The binder covers a surface of an OsmC family protein, from an Acidimicrobiia bacterium, formed by a helix and nearby loops. Along the helix, nonpolar side chains lie among polar and charged ones. The sequence shown may be a single domain of the protein.

Target sequence: MRVNLDKLRTNVEVTTSLLARDETAGHVRPKVVTHLVEDVHARSDFVQYDKEFSFACDESEGRAGKGEHPSPLRYFLSGLAFCQQVWYAKGAALAGCEIEDLRIEVRTYMDMRGEHLIDDIPQHPQWIAIEAWVESPSHSAKVLDMVDEANARCPVYGLVEKAVPIHERIHHNGVVARDTIPEGLEP

Starting binder, a 66-residue minibinder: GERERRARLIQAVIDLVNEALETYRNEGPNNVKHVLDIEEPDDEEEAKKFLKLLMEAAAEVIARYQ

Backbone model:
């Protein structure tokens, strides 16, 4: 199996017990610093787990970039998708849901006129849609328990949920198990 | 069976504790909290405090599996 449920479950349970024993043990302050390279091209170099990581952002040529690195919105959407990926795996361990495969897609909508202060159009993404494809021999009820556990714990989901609506569509072995995406939301 | 599953869960907790101890020995105190993805300790005293909390938490969880 691609997900070791016993390892993940014990990790979550031991972490929970540890954090309950000391009210400050879980206080974390992640930080990222970015630096200008040129025009809209920027980069971040940082250390995590005593290892070096780096990101770079850019824009298309039509937006004064060189199109050589992802634009900032793609990093934001990826952060949500990765946080969901992690917590689906941990939620699976907590729900006893076996996972054979897991794919997550995050979509949004924004009107670029907002960034240019045209009318009262919001400059931000106006909703989030999370679509997940879960391959699992477990019952659909366990798959949905896994999703509920994940959404209760995922930090990025919790932050985004306070700002805009989040809609979901959950596929279990090719069959829709949950769908809260409004009809007509997308073309 | 159930007895075998409980043994695997207990062993997974033991493996986690051993990973933290090996990290302390091989990489020093600053990396010990990485086993739970928690902010690194500043010094030897924070690493020892973390290891104590981890052992107490592990014992509690093992007791629940039995």
């Amino acid at each position: 199996m691609r997900v070791n449920l016993d390892k993940l479950r014990t990790n979550v349970e031991v972490t929970t017990s540890l954090l309950a024993r000391d009210e400050t043990a879980g206080h974390v302050r992640p930080k990222v610093v970015t630096h200008l390279v040129e025009d809209v091209h920027a980069r971040s170099d940082f250390v995590q787990y005593d290892k070096e990581f780096s990101f770079a952002c850019d824009e298309s040529e039509g937006r004064a970039g060189k199109g050589e690195h992802p634009s900032p919105l793609r990093y934001f959407l990826s952060g949500l998708a990765f946080c969901q990926q992690v917590w689906y795996a941990k939620g699976a361990a907590l729900a006893g849901c076996e996972i054979e495969d897991l794919r997550i897609e995050v979509r949004t909508y924004m009107d670029m006129r907002g960034e240019h202060l045209i009318d009262d159009i919001p400059q931000h993404p106006q909703w989030i849609a999370i679509e997940a494809w879960v391959e699992s021999p477990s019952h659909s009820a366990k798959v949905l328990d896994m999703v509920d556990e994940a959404n209760a714990r995922c930090p990025v989901y919790g932050l985004v949920e306070k700002a805009v609506p989040i809609h979901e569509r959950i596929h279990h072995n090719g069959v829709v198990a949950r769908d809260t995406i409004p009809e007509g939301l997308e073309p | 069976g159930e007895r075998e599953r409980r043994a695997r869960l207990i062993q997974a907790v033991i493996d986690l504790v051993n990973e933290a101890l090996e990290t302390y020995r091989n990489e020093g105190p600053n990396n010990v909290k990485h086993v739970l993805d928690i902010e690194e300790p500043d010094d030897e005293e924070e690493a020892k405090k973390f290891l104590k909390l981890l052992m107490e938490a592990a014992a509690e969880v093992i007791a629940r599996y039995q």

The binder's first and third helices lie against the target helix, roughly from Asp6 to Asp22, while its second helix reaches the target's Tyr49 and Asp50. Every structure here, and every gain, loss or lack of change, is estimated by computation rather than measured. Each variant is built from and compared with the working design, the best so far.

## Variant 1: positions 8, 16 and 54

What happens when the binder takes Arg8Gln, Leu16Glu and Leu54Arg? It ranks far lower, and no reliable binding pose emerges. In the starting design, Arg8 forms a salt bridge with target Asp6, while Leu16 and Leu54 rest on target Val14 and Leu18. Glutamine cannot keep the charge pair, and the other mutations bring charges to a nonpolar patch, where shedding water is costly. Any of these could contribute.

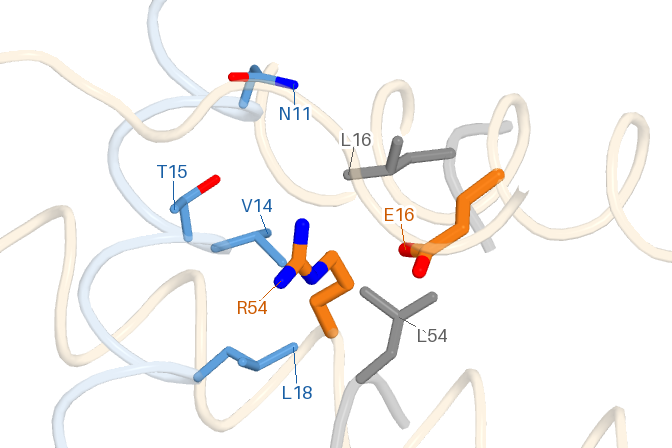
Leu54Arg and Leu16Glu overlaid on the earlier pose near target Val14 and Leu18, with old side chains gray, new ones orange and target residues blue. Only one of the repeated predictions is pictured each time, with dashes for its possible hydrogen bonds; some don't hold up in repeat predictions, and the text doesn't count them.

## Variant 2: positions 9, 36 and 61

How do Leu9Ile, Leu36Gln and Val61Lys fare? The modelled interaction gets much weaker, and the binder's placement becomes uncertain. Leu9 normally lies against target Asp6 and Thr10, Leu36 against Thr15, and Val61 against Glu13 and Val14. Lysine might pair with the target's Glu13, but it also replaces a compact nonpolar group beside Val14. That is a possible cost, though inseparable from the other mutations.

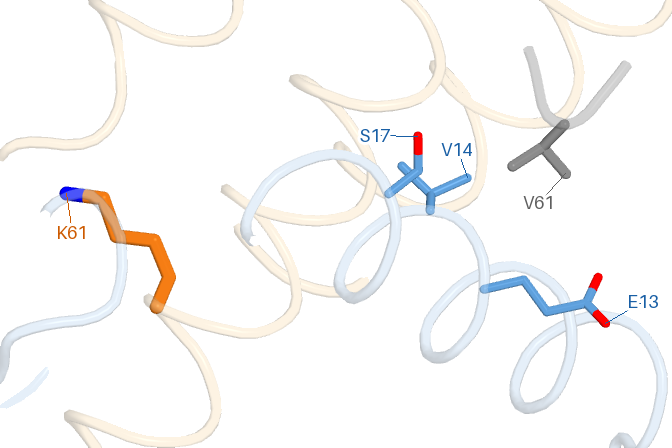
Val61Lys overlaid on the earlier pose, with target Glu13, Val14 and Ser17.

## Variant 3: positions 53, 56 and 60

What follows from Leu53Val, Glu56Leu and Glu60Lys? They are expected to hurt badly, and leave no dependable pose. In the working design, Leu53 meets target Leu18 and Asp22, Glu56 lies along Arg21, and Glu60 both hydrogen-bonds to Ser17 and pairs with Arg21. The variant shortens the leucine and trades the acids beside the target's arginine for a neutral and a positive side chain, plausibly turning attraction into repulsion.

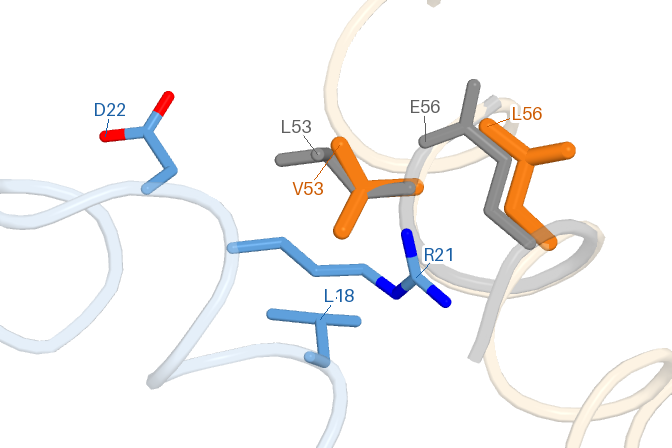
Leu53Val and Glu56Leu overlaid on the earlier pose, with target Leu18, Arg21 and Asp22.

## Variant 4: positions 16, 36 and 49

What is the effect of Leu16Ile, Leu36Ile and Lys49Gln? The variant is far inferior by the score and cannot be placed with confidence. The original leucines touch target Val14 and Thr15, and Lys49 makes a salt bridge with target Asp22. Glutamine gives up that charge. Isoleucine is as nonpolar as leucine but branches nearer the backbone, which may disturb the fit.

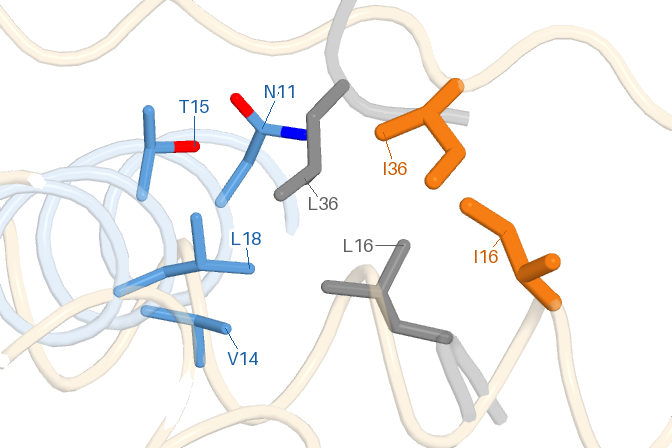
Leu36Ile and Leu16Ile overlaid on the earlier pose, with target Val14, Thr15 and Leu18.

## Variant 5: positions 50, 53 and 54

Where do Phe50Ala, Leu53Arg and Leu54Gly leave the design? They are expected to reduce affinity sharply, and no convincing complex forms in the model. All the original side chains gather around target Leu18. Alanine and glycine strip away that nonpolar cover, arginine adds a charge, and glycine may also loosen the binder's third helix.

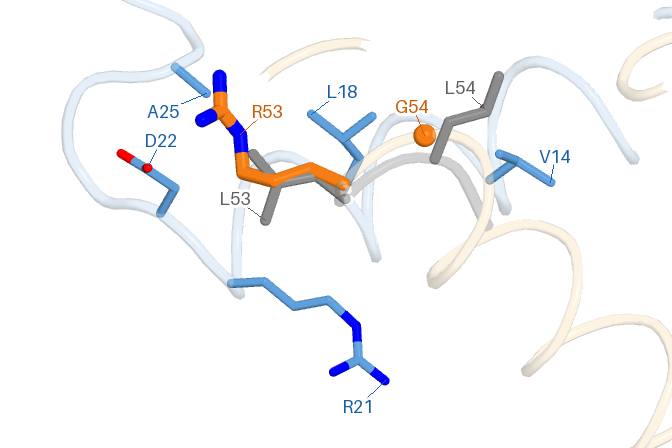
Leu53Arg and Leu54Gly overlaid on the earlier pose, with target Val14, Leu18 and Asp22.

## Variant 6: position 5

What does Arg5Glu do on its own? The modelled interaction gets stronger. Arg5, near the start of the binder's first helix, sits close to the equally positive target Arg9. Glutamate makes a salt bridge there instead, and binder Leu9 now also leans on Arg9. Replacing repulsion with attraction is the likely explanation, and this variant becomes the working design.

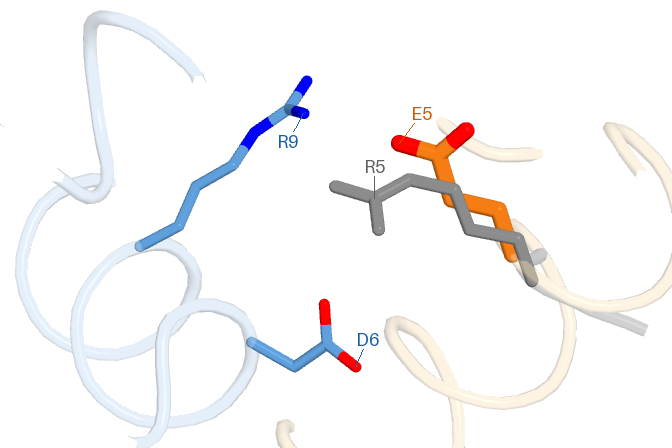
Arg5Glu with target Asp6 and Arg9.

## Variant 7: positions 13, 16 and 40

How does the design respond to Val13Trp, Leu16Thr and Glu40Asp? It ranks far lower, with no trustworthy pose. Val13 ordinarily fits against target Thr10 and Val14, with Leu16 also on Val14. Glu40, in a binder loop, touches target Val28 and hydrogen-bonds to the backbone of Arg29. Tryptophan may be too bulky, threonine offers less nonpolar surface, and aspartate may fall short of that backbone.

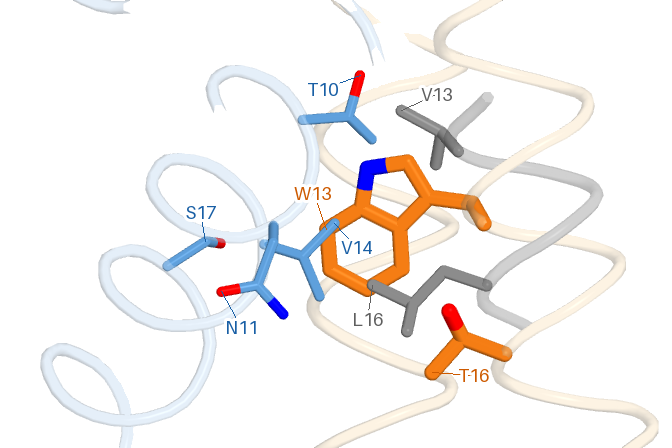
Val13Trp and Leu16Thr overlaid on the earlier pose, with target Thr10, Asn11 and Val14.

## Variant 8: positions 12, 27 and 31

What comes of Ala12Ser, Glu27Gly and Asn31Ala? The ranking is essentially unchanged. Serine keeps alanine's contact with target Thr10 and adds a hydrogen bond, while position 27 has no lasting target contact in either form. Ala31 loses asparagine's hydrogen bond to target Asp50, and the bridge from binder Glu5 to target Arg9 disappears too. Gains and losses may cancel, or these bonds may matter little. The working design stays.

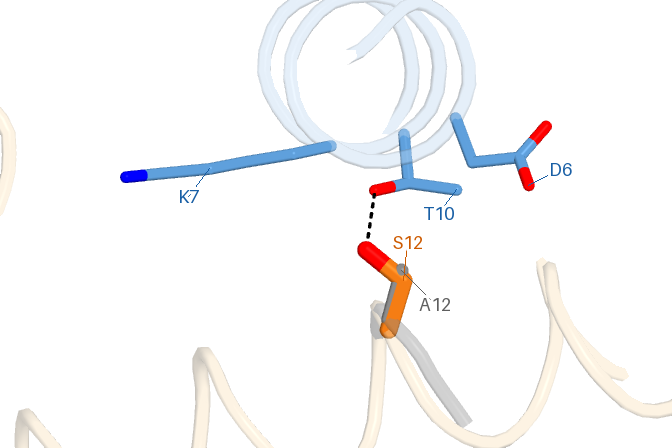
Ala12Ser with target Asp6, Lys7 and Thr10.

## Variant 9: positions 12, 39 and 46

How do Ala12Leu, Glu39Asp and Glu46Asp compare with the working design? Together they are expected to enhance affinity. Leu12 reaches target Asp6 as well as Thr10. In the binder loop, Asp39 exchanges glutamate's hydrogen bond to target Gln48 for one to the Tyr49 backbone, and binder Asp37 also bonds to Tyr49. Position 46 stays out of steady contact.

Fuller packing and a better-seated loop may both contribute. The gain comes even though binder Glu5 loses its bridge to target Arg9 and lies near the like-charged Asp6. All three mutations are carried forward.

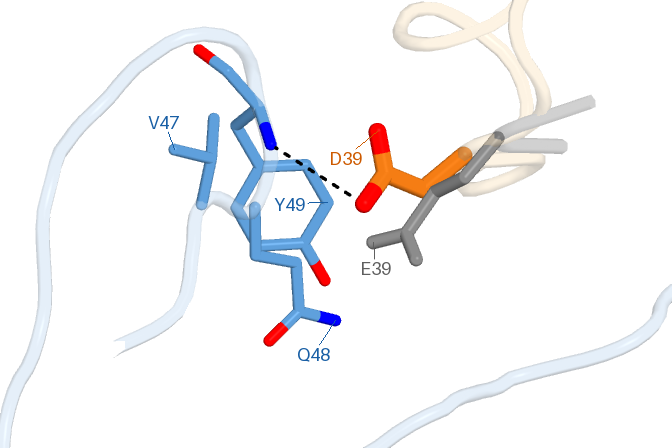
Glu39Asp with target Val47, Gln48 and Tyr49.

## Variant 10: positions 40, 53 and 60

What do Glu40Arg, Leu53Val and Glu60Arg bring? The modelled interaction gets much weaker and has no well-defined pose. In the working design, Glu40 bonds to the backbone of target Arg29, Glu60 pairs with target Arg21, and Leu53 spans target Leu18, Arg21 and Asp22. Each new arginine would thus sit near a target arginine, while valine would have less reach. Repulsion and poorer packing are both plausible.

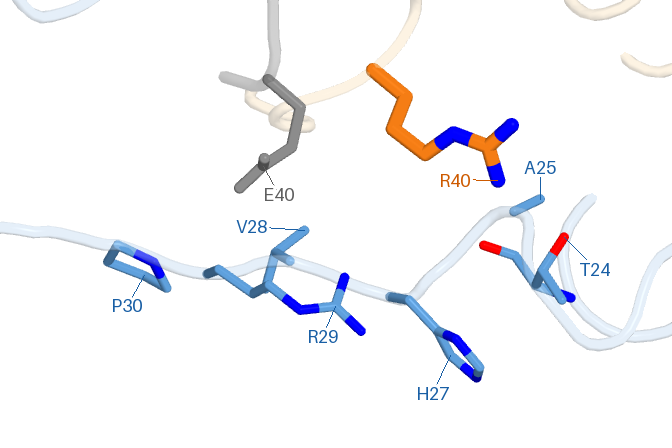
Glu40Arg overlaid on the earlier pose, with target His27, Val28 and Arg29.

## Variant 11: positions 37, 57 and 60

What happens with Asp37Phe, Ala57Leu and Glu60Leu? This set is expected to hurt severely, and the model finds no secure placement. The nonpolar replacements cannot reproduce Asp37's hydrogen bond to target Tyr49 or Glu60's bonds to target Ser17 and Arg21. Ala57 already sits close against target Ser17 and Leu18, so leucine may also crowd the helices apart.

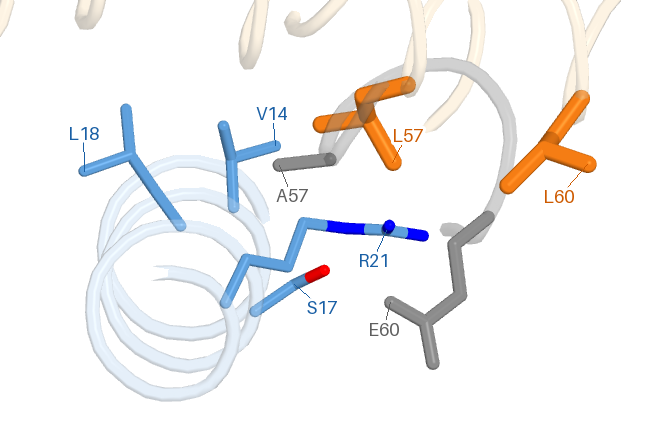
Ala57Leu and Glu60Leu overlaid on the earlier pose, with target Ser17, Leu18 and Arg21.

## Variant 12: positions 32, 39 and 40

How does the binder fare with Val32Leu, Asp39Leu and Glu40Pro? It is far inferior by the score. Position 32 has no regular target contact before or after. Leu39 gives up the backbone hydrogen bond to target Tyr49 and only grazes Ala25 and His27, while Pro40 loses hold of target Val28 and Arg29. Binder Asp37's bond to target Tyr49 goes too. The loop seems to need its polar anchors, and proline may also distort it.

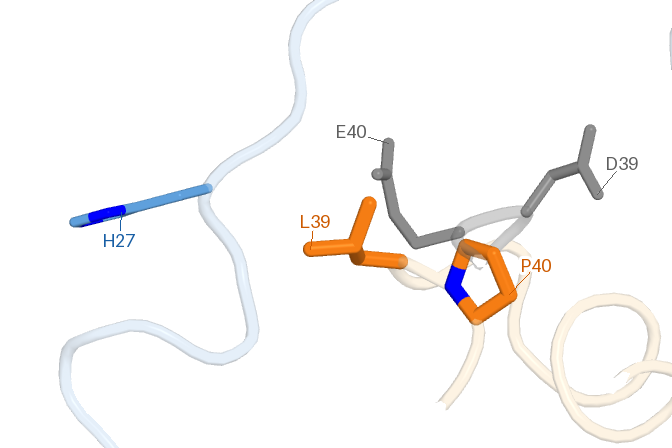
Asp39Leu and Glu40Pro near target His27, with the old binder overlaid on the new pose.

## Variant 13: positions 8, 23 and 38

What is the result of Arg8Lys, Thr23Val and Ile38Leu? The variant ranks higher. Lys8 preserves the salt bridge with target Asp6, and position 23 has no steady contact either way. Leu38 brushes target Ala25 and Val28 as isoleucine does, and now Gly26 too.

The larger shifts occur nearby. Binder Asp39 meets target Val28 and bonds to the Arg29 backbone, and binder Asn31 regains its bond to target Asp50. Meanwhile, binder Leu36 and Asp37 let go of target Thr15 and Tyr49. The rearranged loop may account for the gain, but no single mutation can be credited. All three enter the working design.

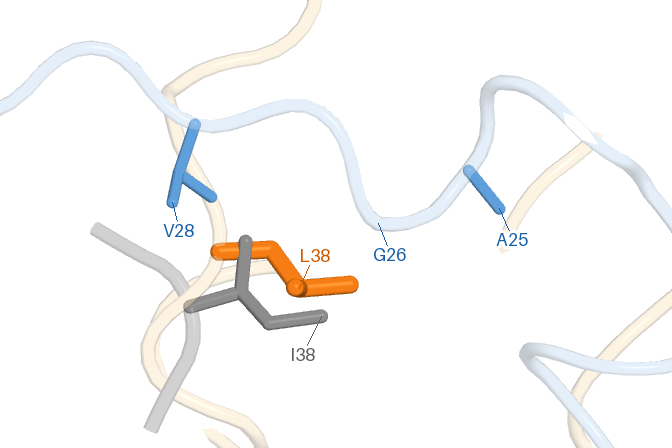
Ile38Leu with target Ala25, Gly26 and Val28.

## Variant 14: positions 13, 16 and 64

What do Val13Ile, Leu16Phe and Arg64Lys change? The modelled interaction stays about as strong. Ile13 keeps valine's contacts with target Thr10 and Val14. Phe16 leaves Val14 and only skims target Asn11, and Lys64 drops a faint contact with target Ser17. Binder Leu12 and Tyr65 also lose touch with target Thr10. The contacts do not explain why these losses cost so little, and the mutations are not kept.

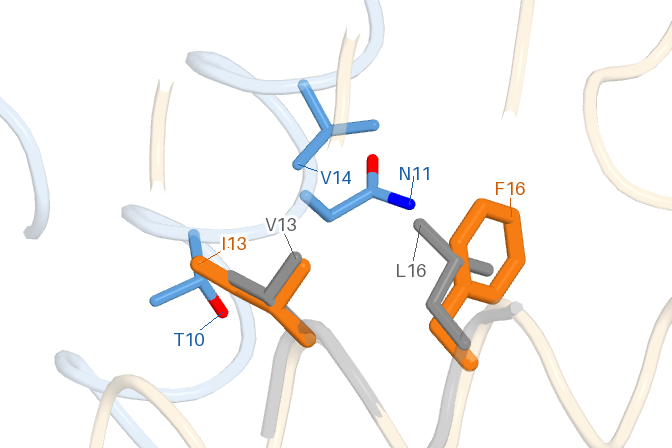
Val13Ile and Leu16Phe with target Thr10, Asn11 and Val14.

## Variant 15: positions 9, 16 and 54

Where do Leu9Tyr, Leu16Phe and Leu54Phe place the design? It ranks far lower. Tyr9 shifts from target Asp6 toward Arg9, keeps Thr10, and hydrogen-bonds to Glu13 and the target backbone. Phe16 adds target Asn11 to its Val14 contact, and Phe54 adds Val14 to Leu18. However, binder Lys8 loses its bridge to target Asp6, and hydrogen bonds to target Arg21 and Asp50 vanish. The larger rings may strain the fit despite their new contacts.

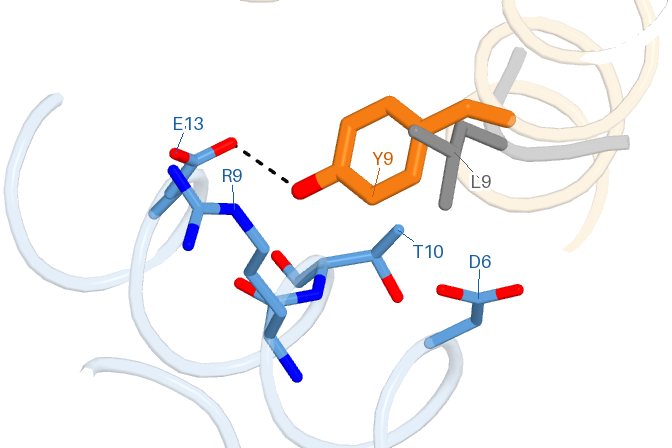
Leu9Tyr with target Asp6, Arg9, Thr10 and Glu13.

## Variant 16: position 16

What does Leu16Phe do alone? It is expected neither to help nor to hurt appreciably. Phenylalanine rests on target Val14 just as leucine does. Binder Leu36 regains target Thr15, while binder Asn31 loses its bond to target Asp50. The previous variant's drop therefore probably involves Leu9Tyr, Leu54Phe or the rings in combination. The working design keeps Leu16.

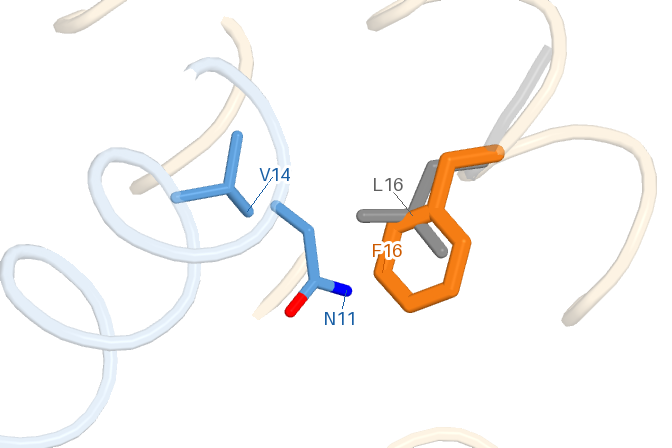
Leu16Phe with target Asn11 and Val14.

## Variant 17: positions 13, 16 and 60

How do Val13Ile, Leu16Phe and Glu60Arg turn out? They are expected to reduce affinity. Ile13 and Phe16 sit as they do in variant 14. Arg60 still hydrogen-bonds to target Ser17, but the salt bridge with target Arg21 becomes a meeting of like charges. Because the other two mutations are tolerated in variant 14, alongside Arg64Lys, the charge reversal is the likeliest cause.

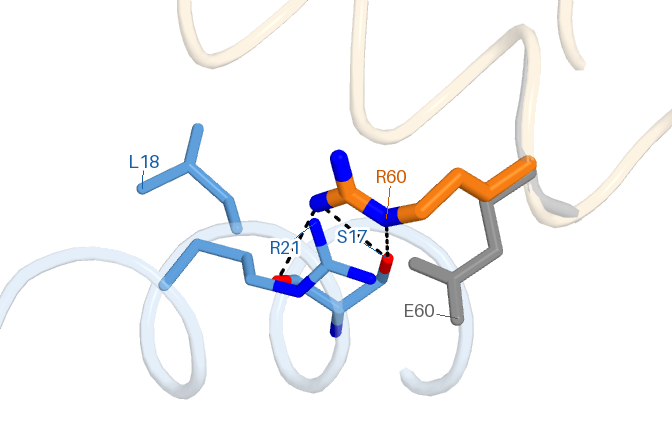
Glu60Arg with target Ser17, Leu18 and Arg21.

## Variant 18: positions 53, 56 and 65

What follows from Leu53Asn, Glu56Leu and Tyr65Gln? The modelled interaction gets far weaker, with no reliable pose. In the working design, Leu53 covers target Leu18 and Asp22, and Glu56 lies along target Arg21, bonding to it through the binder backbone. Tyr65 rests on target Thr10 and Glu13 and hydrogen-bonds to the latter. Losing nonpolar cover, an acid near the arginine and the aromatic ring could each contribute.

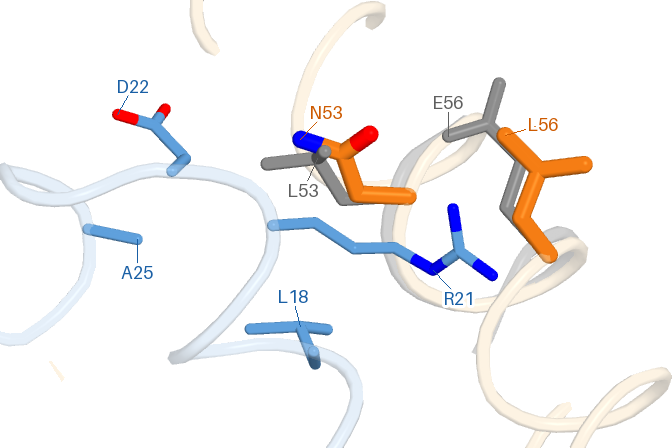
Leu53Asn and Glu56Leu overlaid on the earlier pose, with target Leu18, Arg21 and Asp22.

## The resulting design

The best design is variant 13, which carries Arg5Glu, Arg8Lys, Ala12Leu, Thr23Val, Ile38Leu, Glu39Asp and Glu46Asp. It ranks far higher than the start, and its interface is predicted with confidence.

Final binder: GEREERAKLIQLVIDLVNEALEVYRNEGPNNVKHVLDLDEPDDEEDAKKFLKLLMEAAAEVIARYQ

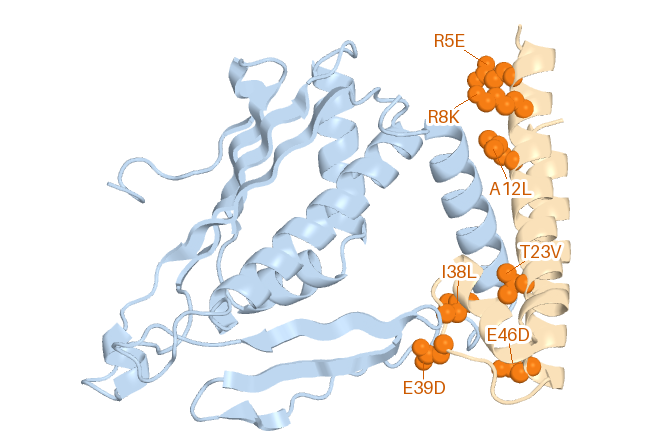
The whole final complex, with the target pale blue, the binder pale orange and side chains that differ from the start as orange spheres.

The predictions favor nonpolar cover along the target's Thr10, Val14 and Leu18, supplied by binder Leu9, Leu12, Val13, Leu16, Phe50, Leu53, Leu54, a small Ala57 and Val61. Position 13 tolerates isoleucine and position 16 phenylalanine, without gain.

Around that core, they favor complementary polar groups: Glu60 facing target Ser17 and Arg21, a positive residue at 8 for target Asp6, Lys49 for target Asp22, and Tyr65 for target Glu13. Glutamate beats arginine at binder position 5, although its salt bridge does not persist. In the binder loop, they favor acids at 39 and 40, which can accept hydrogen bonds from the target backbone.

They disfavor positive charges near the target's arginines, charged or much smaller residues over Val14 and Leu18, several bulky additions at once, and nonpolar replacements for the loop acids. Most of these preferences come from grouped mutations, so they are firmer for regions than for individual positions.